User: The target is small ubiquitin-related modifier from Mesangiospermae.

Target sequence: MSATQEEDKKPGDQGPAHINLKVKGQDGNEVFFRIKRATQLKKLMTAYCDRQSVDFNSIAFLFDGRRLRAEQTPDELDMEEGDEIDAMLHQTGGVAIC

Starting antibody Fv, numbered sequentially along each chain: VH: QVQLVQSGAEVKKPGASVKVSCKGSGYTFTKSAMHWVRQAPGQRLEWIGEISPKRGKPRYNQKFKGRVTLTVDISASTAYMELSSLRSEDTAVYYCARFPPYPDSYAIWGQGTLVTVSS VL: DVVMTQSPLSLPVTPGEPASISCRSSQSLLDSRGINPLNWYLQKPGQSPQLLIYGASNRYSGVPDRFSGSGSGTDFTLKISRVEAEDVGVYYCMQDYSYPYTFGQGTKVEIK

Predicted structure:
Amino acid sequence: MSATQEEDKKPGDQGPAHINLKVKGQDGNEVFFRIKRATQLKKLMTAYCDRQSVDFNSIAFLFDGRRLRAEQTPDELDMEEGDEIDAMLHQTGGVAIC
Amino acid sequence: QVQLVQSGAEVKKPGASVKVSCKGSGYTFTKSAMHWVRQAPGQRLEWIGEISPKRGKPRYNQKFKGRVTLTVDISASTAYMELSSLRSEDTAVYYCARFPPYPDSYAIWGQGTLVTVSS
Amino acid sequence: DVVMTQSPLSLPVTPGEPASISCRSSQSLLDSRGINPLNWYLQKPGQSPQLLIYGASNRYSGVPDRFSGSGSGTDFTLKISRVEAEDVGVYYCMQDYSYPYTFGQGTKVEIK
Repeated sequence: MSATQEEDKKPGDQGPAHINLKVKGQDGNEVFFRIKRATQLKKLMTAYCDRQSVDFNSIAFLFDGRRLRAEQTPDELDMEEGDEIDAMLHQTGGVAIC
Repeated sequence: QVQLVQSGAEVKKPGASVKVSCKGSGYTFTKSAMHWVRQAPGQRLEWIGEISPKRGKPRYNQKFKGRVTLTVDISASTAYMELSSLRSEDTAVYYCARFPPYPDSYAIWGQGTLVTVSS
Repeated sequence: DVVMTQSPLSLPVTPGEPASISCRSSQSLLDSRGINPLNWYLQKPGQSPQLLIYGASNRYSGVPDRFSGSGSGTDFTLKISRVEAEDVGVYYCMQDYSYPYTFGQGTKVEIK
């Protein structure tokens, strides 16, 4: 169960060291994660894939329309409290273009 | 129909600016970044930059930094690329495009916009 | 910047025969998840580029089975098992591993 804390907090060094992020699957299911802003997103990605019982490499994660890499951190991406990450099958490409 | 439709060809003088539009339809505009690529006559494709439509945040190829501005109008499902201080070397076909990964599986490019810069 | 180098730059082919195009990157494209963000495009005369292969080896929907991609790290190959007349055009590899995204020089495939 995620915390109910959604307030932006003005940072000091001990300000929002953590943020809550939402991961939304292709089926519309949402999973919430609380992570440190300095932690590599690999941790969130691994936890999501474990929770969904899928292979780590089968899921592409998108933030703000861009592919996330596991080595990136919320700080590097300027992520904010409550930001949404889209999760999708990495090999989705089966719709004809017309 | 899923498509990206760009504004028409432009002829410009050196030192001017050009603004090319790219309207997306048939898909959720905010689900993927819009990329801009150009191709000068007989040259390879060259990535100009990208813009994230949800937050409106661009990322630029350093080669164009200071001369290119990428913007979006979400309500119109339209992305814009403005290139200033034009030179003859900027003569090219400019494309908007979606790049992998595709949340909705649509790999589409605009039809291209020829920008001619003549002295 | 990651430099993408294609070989050959010109490839005359006889219809029905195989063709192979090489793409080399100046640094590894293999990410920490085992994925190679390396794409292949075909630009037919007078058209916009169209996606053939993404992630080094995944065929995009609607692309004929005769196209296949392989390779990892720095060396990648696009193969056409039996070239058809409709396959003429310029083939580009492109990396979307790191900014700025970069393309190869292109390989012009034509019927001889």

All structures and outcomes here come from computation, not from measurement.

The first round is VH K54S, in CDR-H2, where the lysine forms a salt bridge with target E84. How does it fare?

Model: It is predicted to be neutral. The serine gives up the salt bridge and only grazes target D64, which suggests that this charge pair adds little. The starting design remains the reference, the design each new edit is made on and compared with.

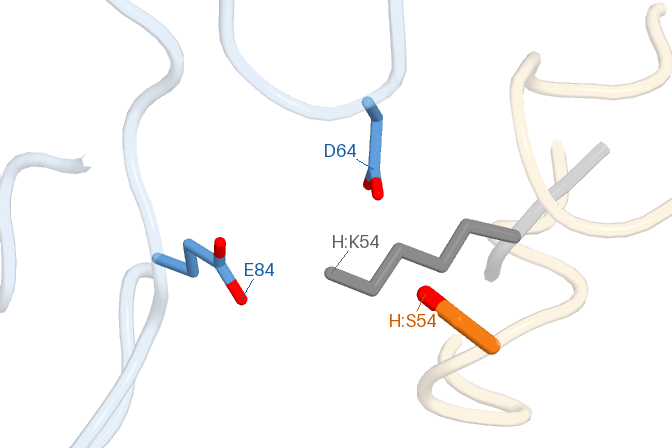
VH K54S, with the old side chain in gray, the new one in orange and target D64 and E84 in blue. Each close-up shows one of several predicted models, with close polar atoms joined by dashes; some don't hold up in repeat predictions, and the text doesn't count them.

User: Next is VH S32E+E50Y. VH S32, in CDR-H1, brushes target G65, while VH E50, in CDR-H2, lies against target R66 and forms a salt bridge with it. What happens?

Model: The pair ranks higher and becomes the reference. VH Y50 rests on target D64 and hydrogen bonds to it, while VH E32 has no lasting contact. The pose shifts: the backbone of VH F99 bonds to target R66 and VH Y102 meets target A60 and H90, while VH R55 loses its bond to the backbone of target D78. This round alone cannot say which edit is responsible.

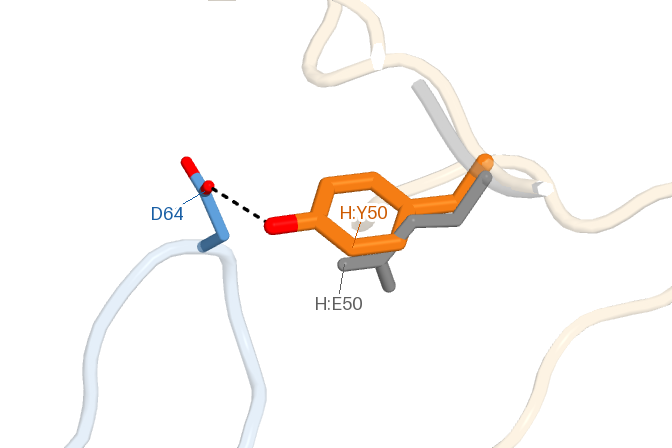
VH E50Y beside target D64, with the old binder laid onto the new pose.

User: What about VH Y50E alone, which takes that tyrosine off target D64?

Model: The ranking hardly moves, so the reference keeps its tyrosine. The glutamate regains its salt bridge with target R66, apparently a comparable way to use this position. Since this variant differs from the start only by VH S32E, that edit may account for the earlier gain, although its contacts do not explain how.

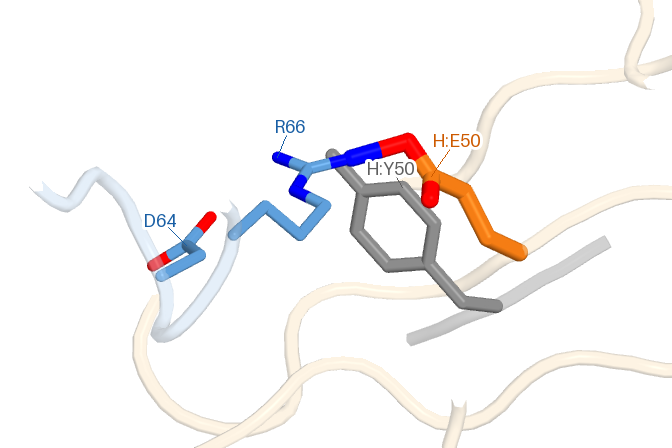
VH Y50E with target D64 and R66.

User: In CDR-L1, VL D31 now lies against target R69. What does VL D31Y do?

Model: It brings a large predicted loss and is dropped. The tyrosine touches target R69 and E71, but VH Y50 loses its hold on target D64, and VH F99 its backbone bond to target R66. A small acidic side chain probably suits this arginine-rich stretch of the target better than a bulky, neutral ring.

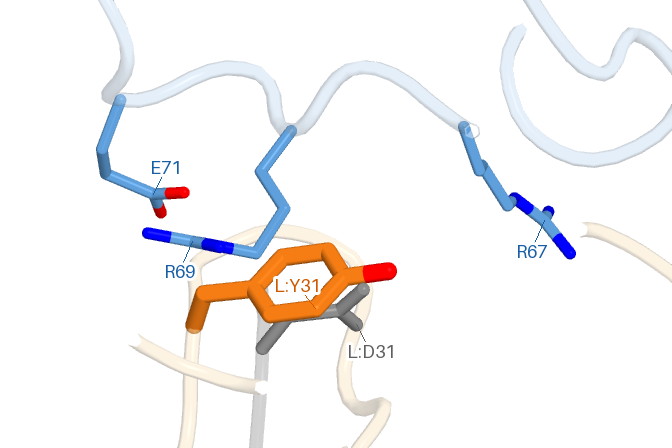
VL D31Y with target R67, R69 and E71.

User: VL S98D+Y101K changes CDR-L3. VL S98 just reaches target R69, and VL Y101 hydrogen bonds to target R66. How does the pair rank?

Model: It ranks lower, and the reference stands. VL D98 sits near target E76, another negative charge, and VL K101 keeps no steady contact. VH Y50 also comes off target D64. Either the repulsion or the lost hydrogen bonds could be the cause, and the two edits cannot be separated here.

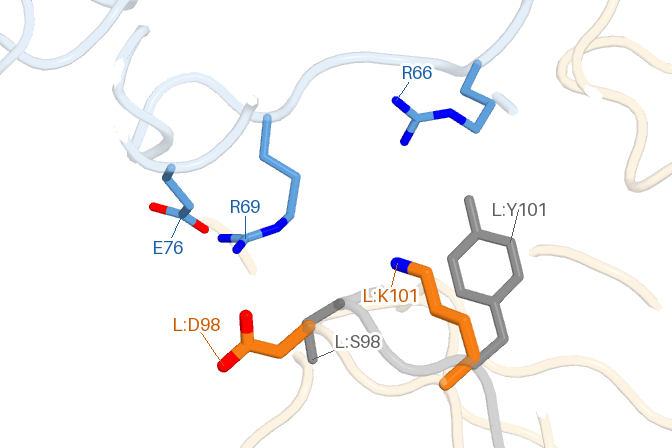
VL S98D+Y101K with target R66, R69 and E76.

User: VH R55, in CDR-H2, lies against target F63 and forms salt bridges with target D64 and D83. What is the prediction for VH R55H?

Model: It is predicted to destabilize the complex severely, so the arginine stays. The histidine touches target E80 and hydrogen bonds to target D83, but the salt bridges are gone, as is the one from VH K54 to target E84. Histidine is shorter and mostly uncharged, so it likely cannot stand in for arginine in this acidic patch.

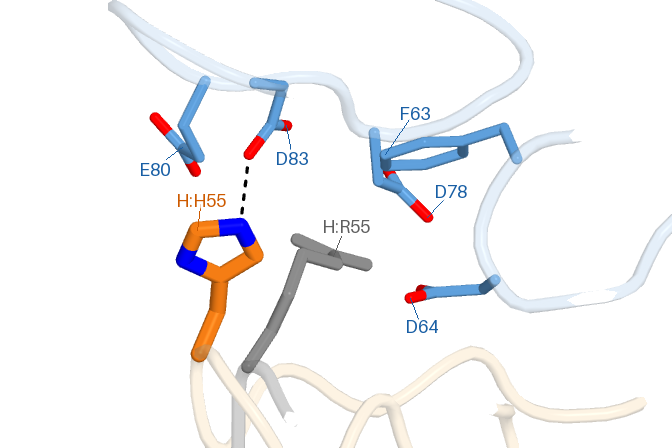
VH R55H with target F63, D64, D78, E80 and D83.

User: VL R33, in CDR-L1, hydrogen bonds to the backbone of target F56 and I59, touches target F56 and N57, and sits near the positive charge of target R67. How does VL R33Q compare?

Model: This is a predicted gain, and it is carried into the reference. The glutamine keeps the backbone bonds and the packing against target F56, and adds a hydrogen bond to target R67. That arginine also forms a salt bridge with VL D31. The likely benefit is that a neutral amide preserves the hydrogen bonding while removing a repulsion.

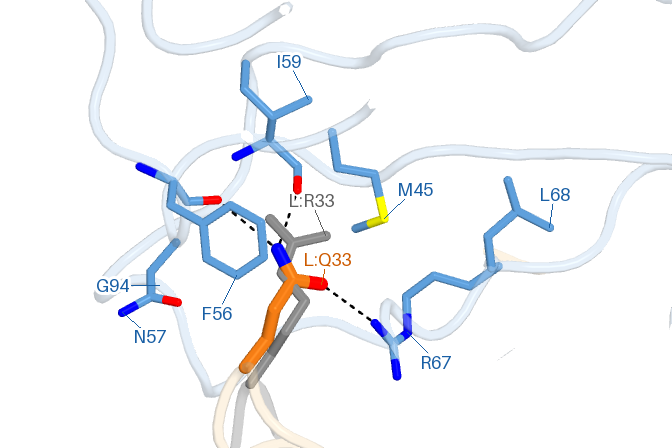
VL R33Q with target residues including F56, N57, I59 and R67.

User: VH R55Y replaces the arginine that contacts target F63, D64 and D83 with a tyrosine. What follows?

Model: It is predicted to be highly deleterious and is not kept. The tyrosine only skims target D64 and E84, and VH K57 moves its salt bridge from target E80 to D83. Together with the histidine result, this suggests that a ring cannot replace arginine's reach and charge.

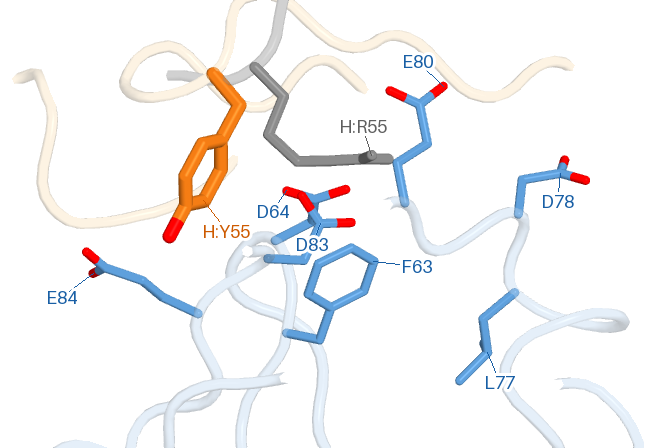
VH R55Y with target residues including F63, D64, E80, D83 and E84.

User: And VL S98K, at the serine that brushes target R69?

Model: That ranks lower, leaving the reference unchanged. The lysine also makes only glancing contact with target R69, while VL Y97 loses a hydrogen bond to that arginine and VL Q33 loses one to the backbone of target F56. The longer side chain may unsettle other contacts without adding any of its own.

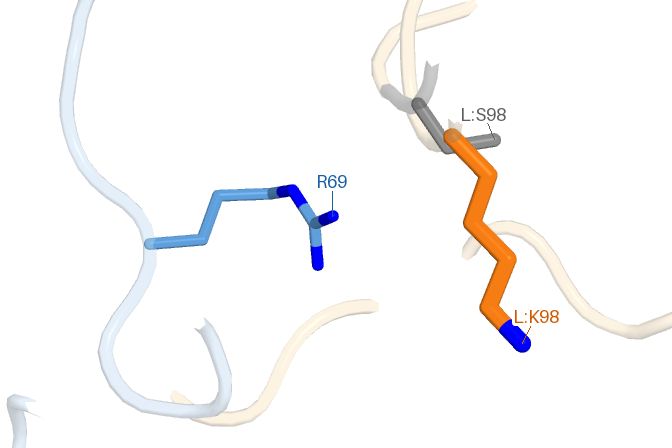
VL S98K beside target R69.

User: This round is VH K57R + VL I35G. VH K57, in CDR-H2, touches target D78, bonds to its backbone and forms a salt bridge with target E80. VL I35, in CDR-L1, rests against target R67. What is the result?

Model: The combination is predicted to be damaging, and neither edit is kept. VH R57 forms salt bridges with target E80 and D83 but leaves target D78. VL G35 has no stable contact, and target R67 loses its links to VL D31 and VL Q33. The isoleucine may hold that arginine in place, though the VH edit could share the blame.

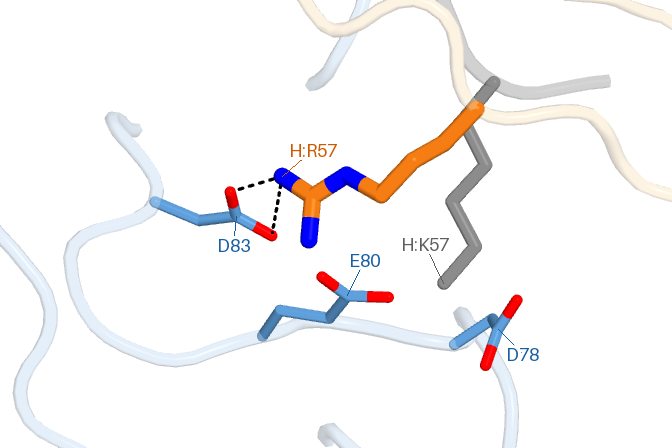
VH K57R with target D78, E80 and D83.

User: VL S32, in CDR-L1, hydrogen bonds to target E71 through both backbone and side chain. What does VL S32L do?

Model: It is predicted to be beneficial and gives the new reference. The leucine trades those bonds for packing against target A70 and E71. Hydrogen bonds at a surface compete with water, so covering this patch with a nonpolar side chain may be worth more.

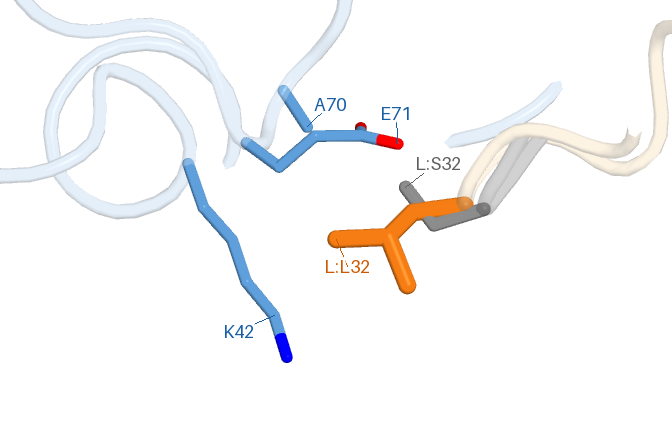
VL S32L with target K42, A70 and E71.

User: How about VH Y102W + VL L32D? VH Y102, in CDR-H3, now lies against target R67, and VL L32 covers target A70 and E71.

Model: The result is a predicted loss, so the reference holds. VH W102 touches target R67 and H90, but VH P101 and VH P103 lose packing against target R66 and Q91, respectively. VL D32 gains a salt bridge with target K42 and a backbone bond to target E71, yet puts its charge beside that glutamate. Repulsion there or a disturbed CDR-H3 could each explain the loss.

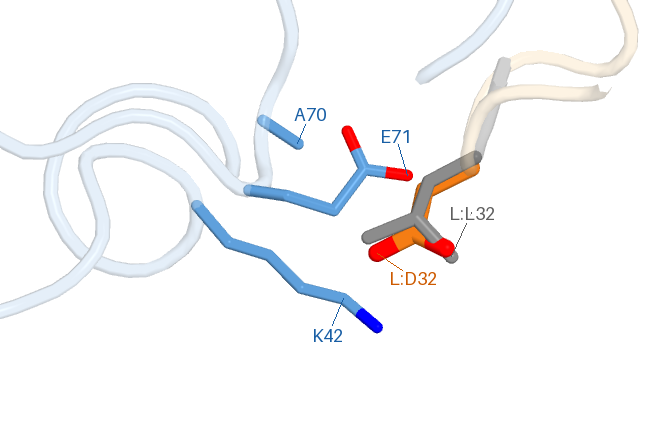
VL L32D with target K42, A70 and E71.

User: VH A33, in CDR-H1, lightly touches target D64 and G65, and VH K57 engages target D78 and E80. Where does VH A33I+K57I land?

Model: It ranks lower and is set aside. VH I33 packs against target R66, but VH I57 scarcely reaches target E80. VH Y50 loses target D64, and VH K54 its salt bridge with target E84. Removing a positive charge from this acidic surface is a plausible cause, as is the added bulk at VH position 33.

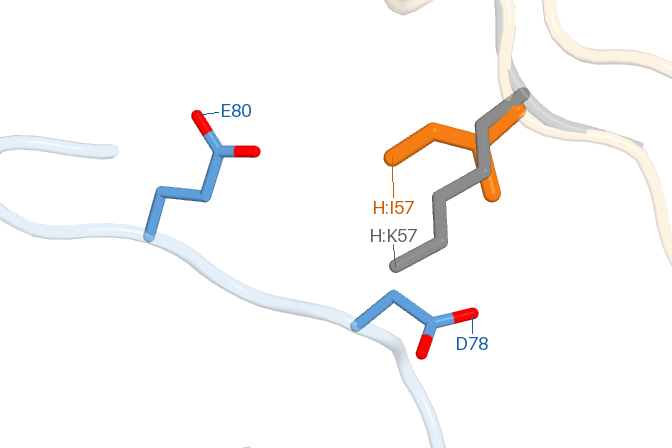
VH K57I with target D78 and E80, the old binder laid onto the new pose.

User: VH F99, in CDR-H3, makes only faint contact with target G65. What about VH F99Q?

Model: It is predicted to destabilize the complex, so the phenylalanine stays. The glutamine grazes target G65 and R66, while VH Y50 loses target D64 and VH P101 loses target L62. The residue's own contacts do not explain the result, but the ring may support the surrounding binder loops.

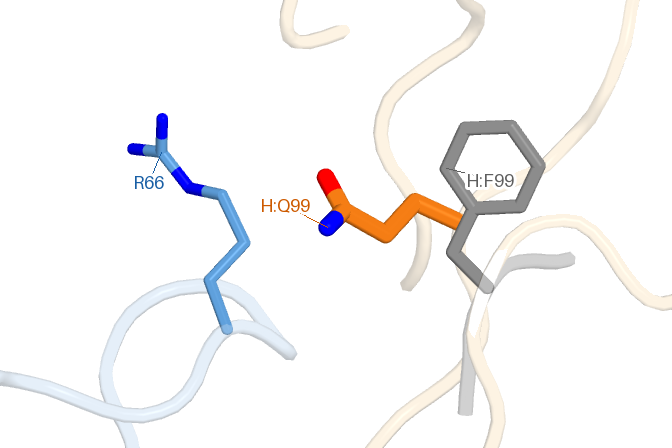
VH F99Q beside target R66.

User: VL S98W puts a tryptophan where serine skims target R69. How does it do?

Model: It is predicted to be deleterious and is not carried forward. The tryptophan finds no steady partner, and VL Y97 loses a hydrogen bond to target R69 while gaining contact with target E71. Lysine costs the same bond, so a small serine may be what leaves VL Y97 well placed.

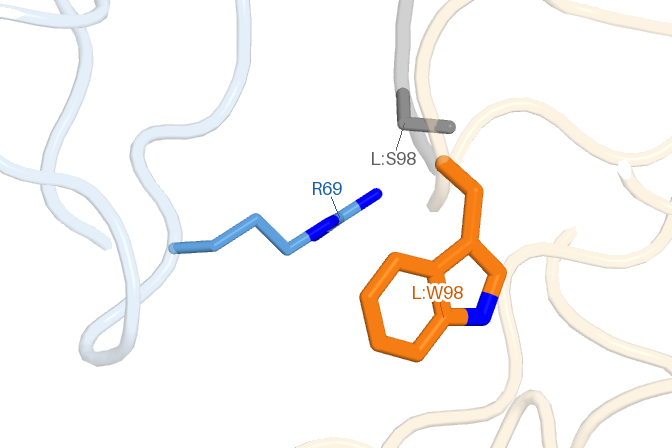
VL S98W beside target R69.

User: VH P103, in CDR-H3, sits against target M88 and Q91. What comes of VH P103N?

Model: It is predicted to be tolerated, with no clear change in rank, so the reference is retained. The asparagine only brushes target M88 and V95, and VH P101 loses packing against target L62 and R66. These contacts appear to contribute little.

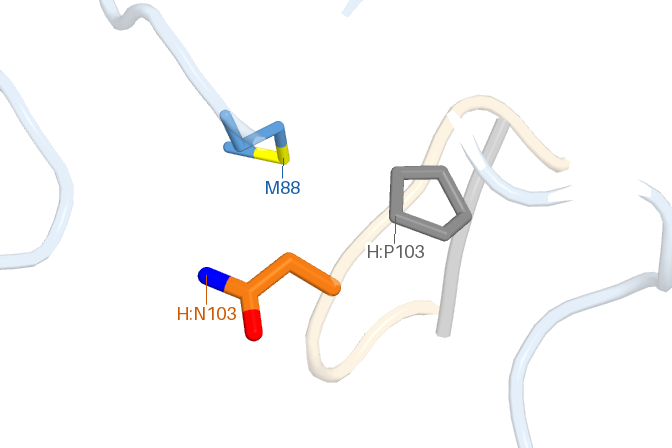
VH P103N beside target M88, with the old binder laid onto the new pose.

User: VH Y50E+Y102L replaces the tyrosines that contact target D64 and R67, respectively. What is predicted?

Model: The pair is predicted to be neutral, and the reference stays. VH E50 again forms a salt bridge with target R66, and VH L102 settles against target L62, M88 and A96. Since VH Y50E alone is neutral in an earlier round, the leucine probably swaps one adequate contact for another.

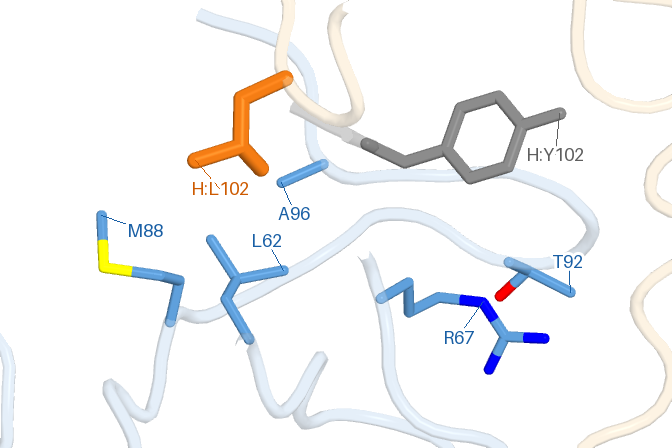
VH Y102L with target L62, R67, M88, T92 and A96.

User: Which design is best overall, and what does this target want from a binder?

Model: The best carries VH S32E+E50Y and VL R33Q+S32L. It ranks far higher than the start, and its interface is predicted with confidence.

Final design: VH: QVQLVQSGAEVKKPGASVKVSCKGSGYTFTKEAMHWVRQAPGQRLEWIGYISPKRGKPRYNQKFKGRVTLTVDISASTAYMELSSLRSEDTAVYYCARFPPYPDSYAIWGQGTLVTVSS VL: DVVMTQSPLSLPVTPGEPASISCRSSQSLLDLQGINPLNWYLQKPGQSPQLLIYGASNRYSGVPDRFSGSGSGTDFTLKISRVEAEDVGVYYCMQDYSYPYTFGQGTKVEIK

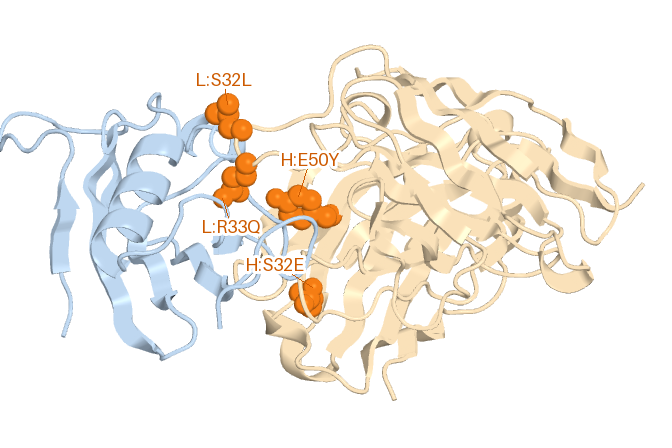
The whole final complex, with the target in pale blue, the binder in pale orange and the side chains that differ from the start as orange spheres.

The predictions favor long, positive side chains in CDR-H2, facing target D64, D78, E80 and D83. VH R55 is the clearest case, with weaker evidence for VH K57, which changes only in paired edits. Around target R67 and R69, they favor a small acid at VL position 31 and a neutral hydrogen-bonding amide at VL position 33, probably helped by packing from VL I35. Over target A70 and E71, they favor a nonpolar leucine at VL position 32.

They also favor keeping aromatic VH F99, small VL S98 and probably acidic VH E32, despite little direct contact. There is more freedom at VH positions 50, 54, 102 and 103. The changes to avoid are rings at VH position 55 or VL position 31, bulk at VL position 98, and charges placed beside like charges on the target.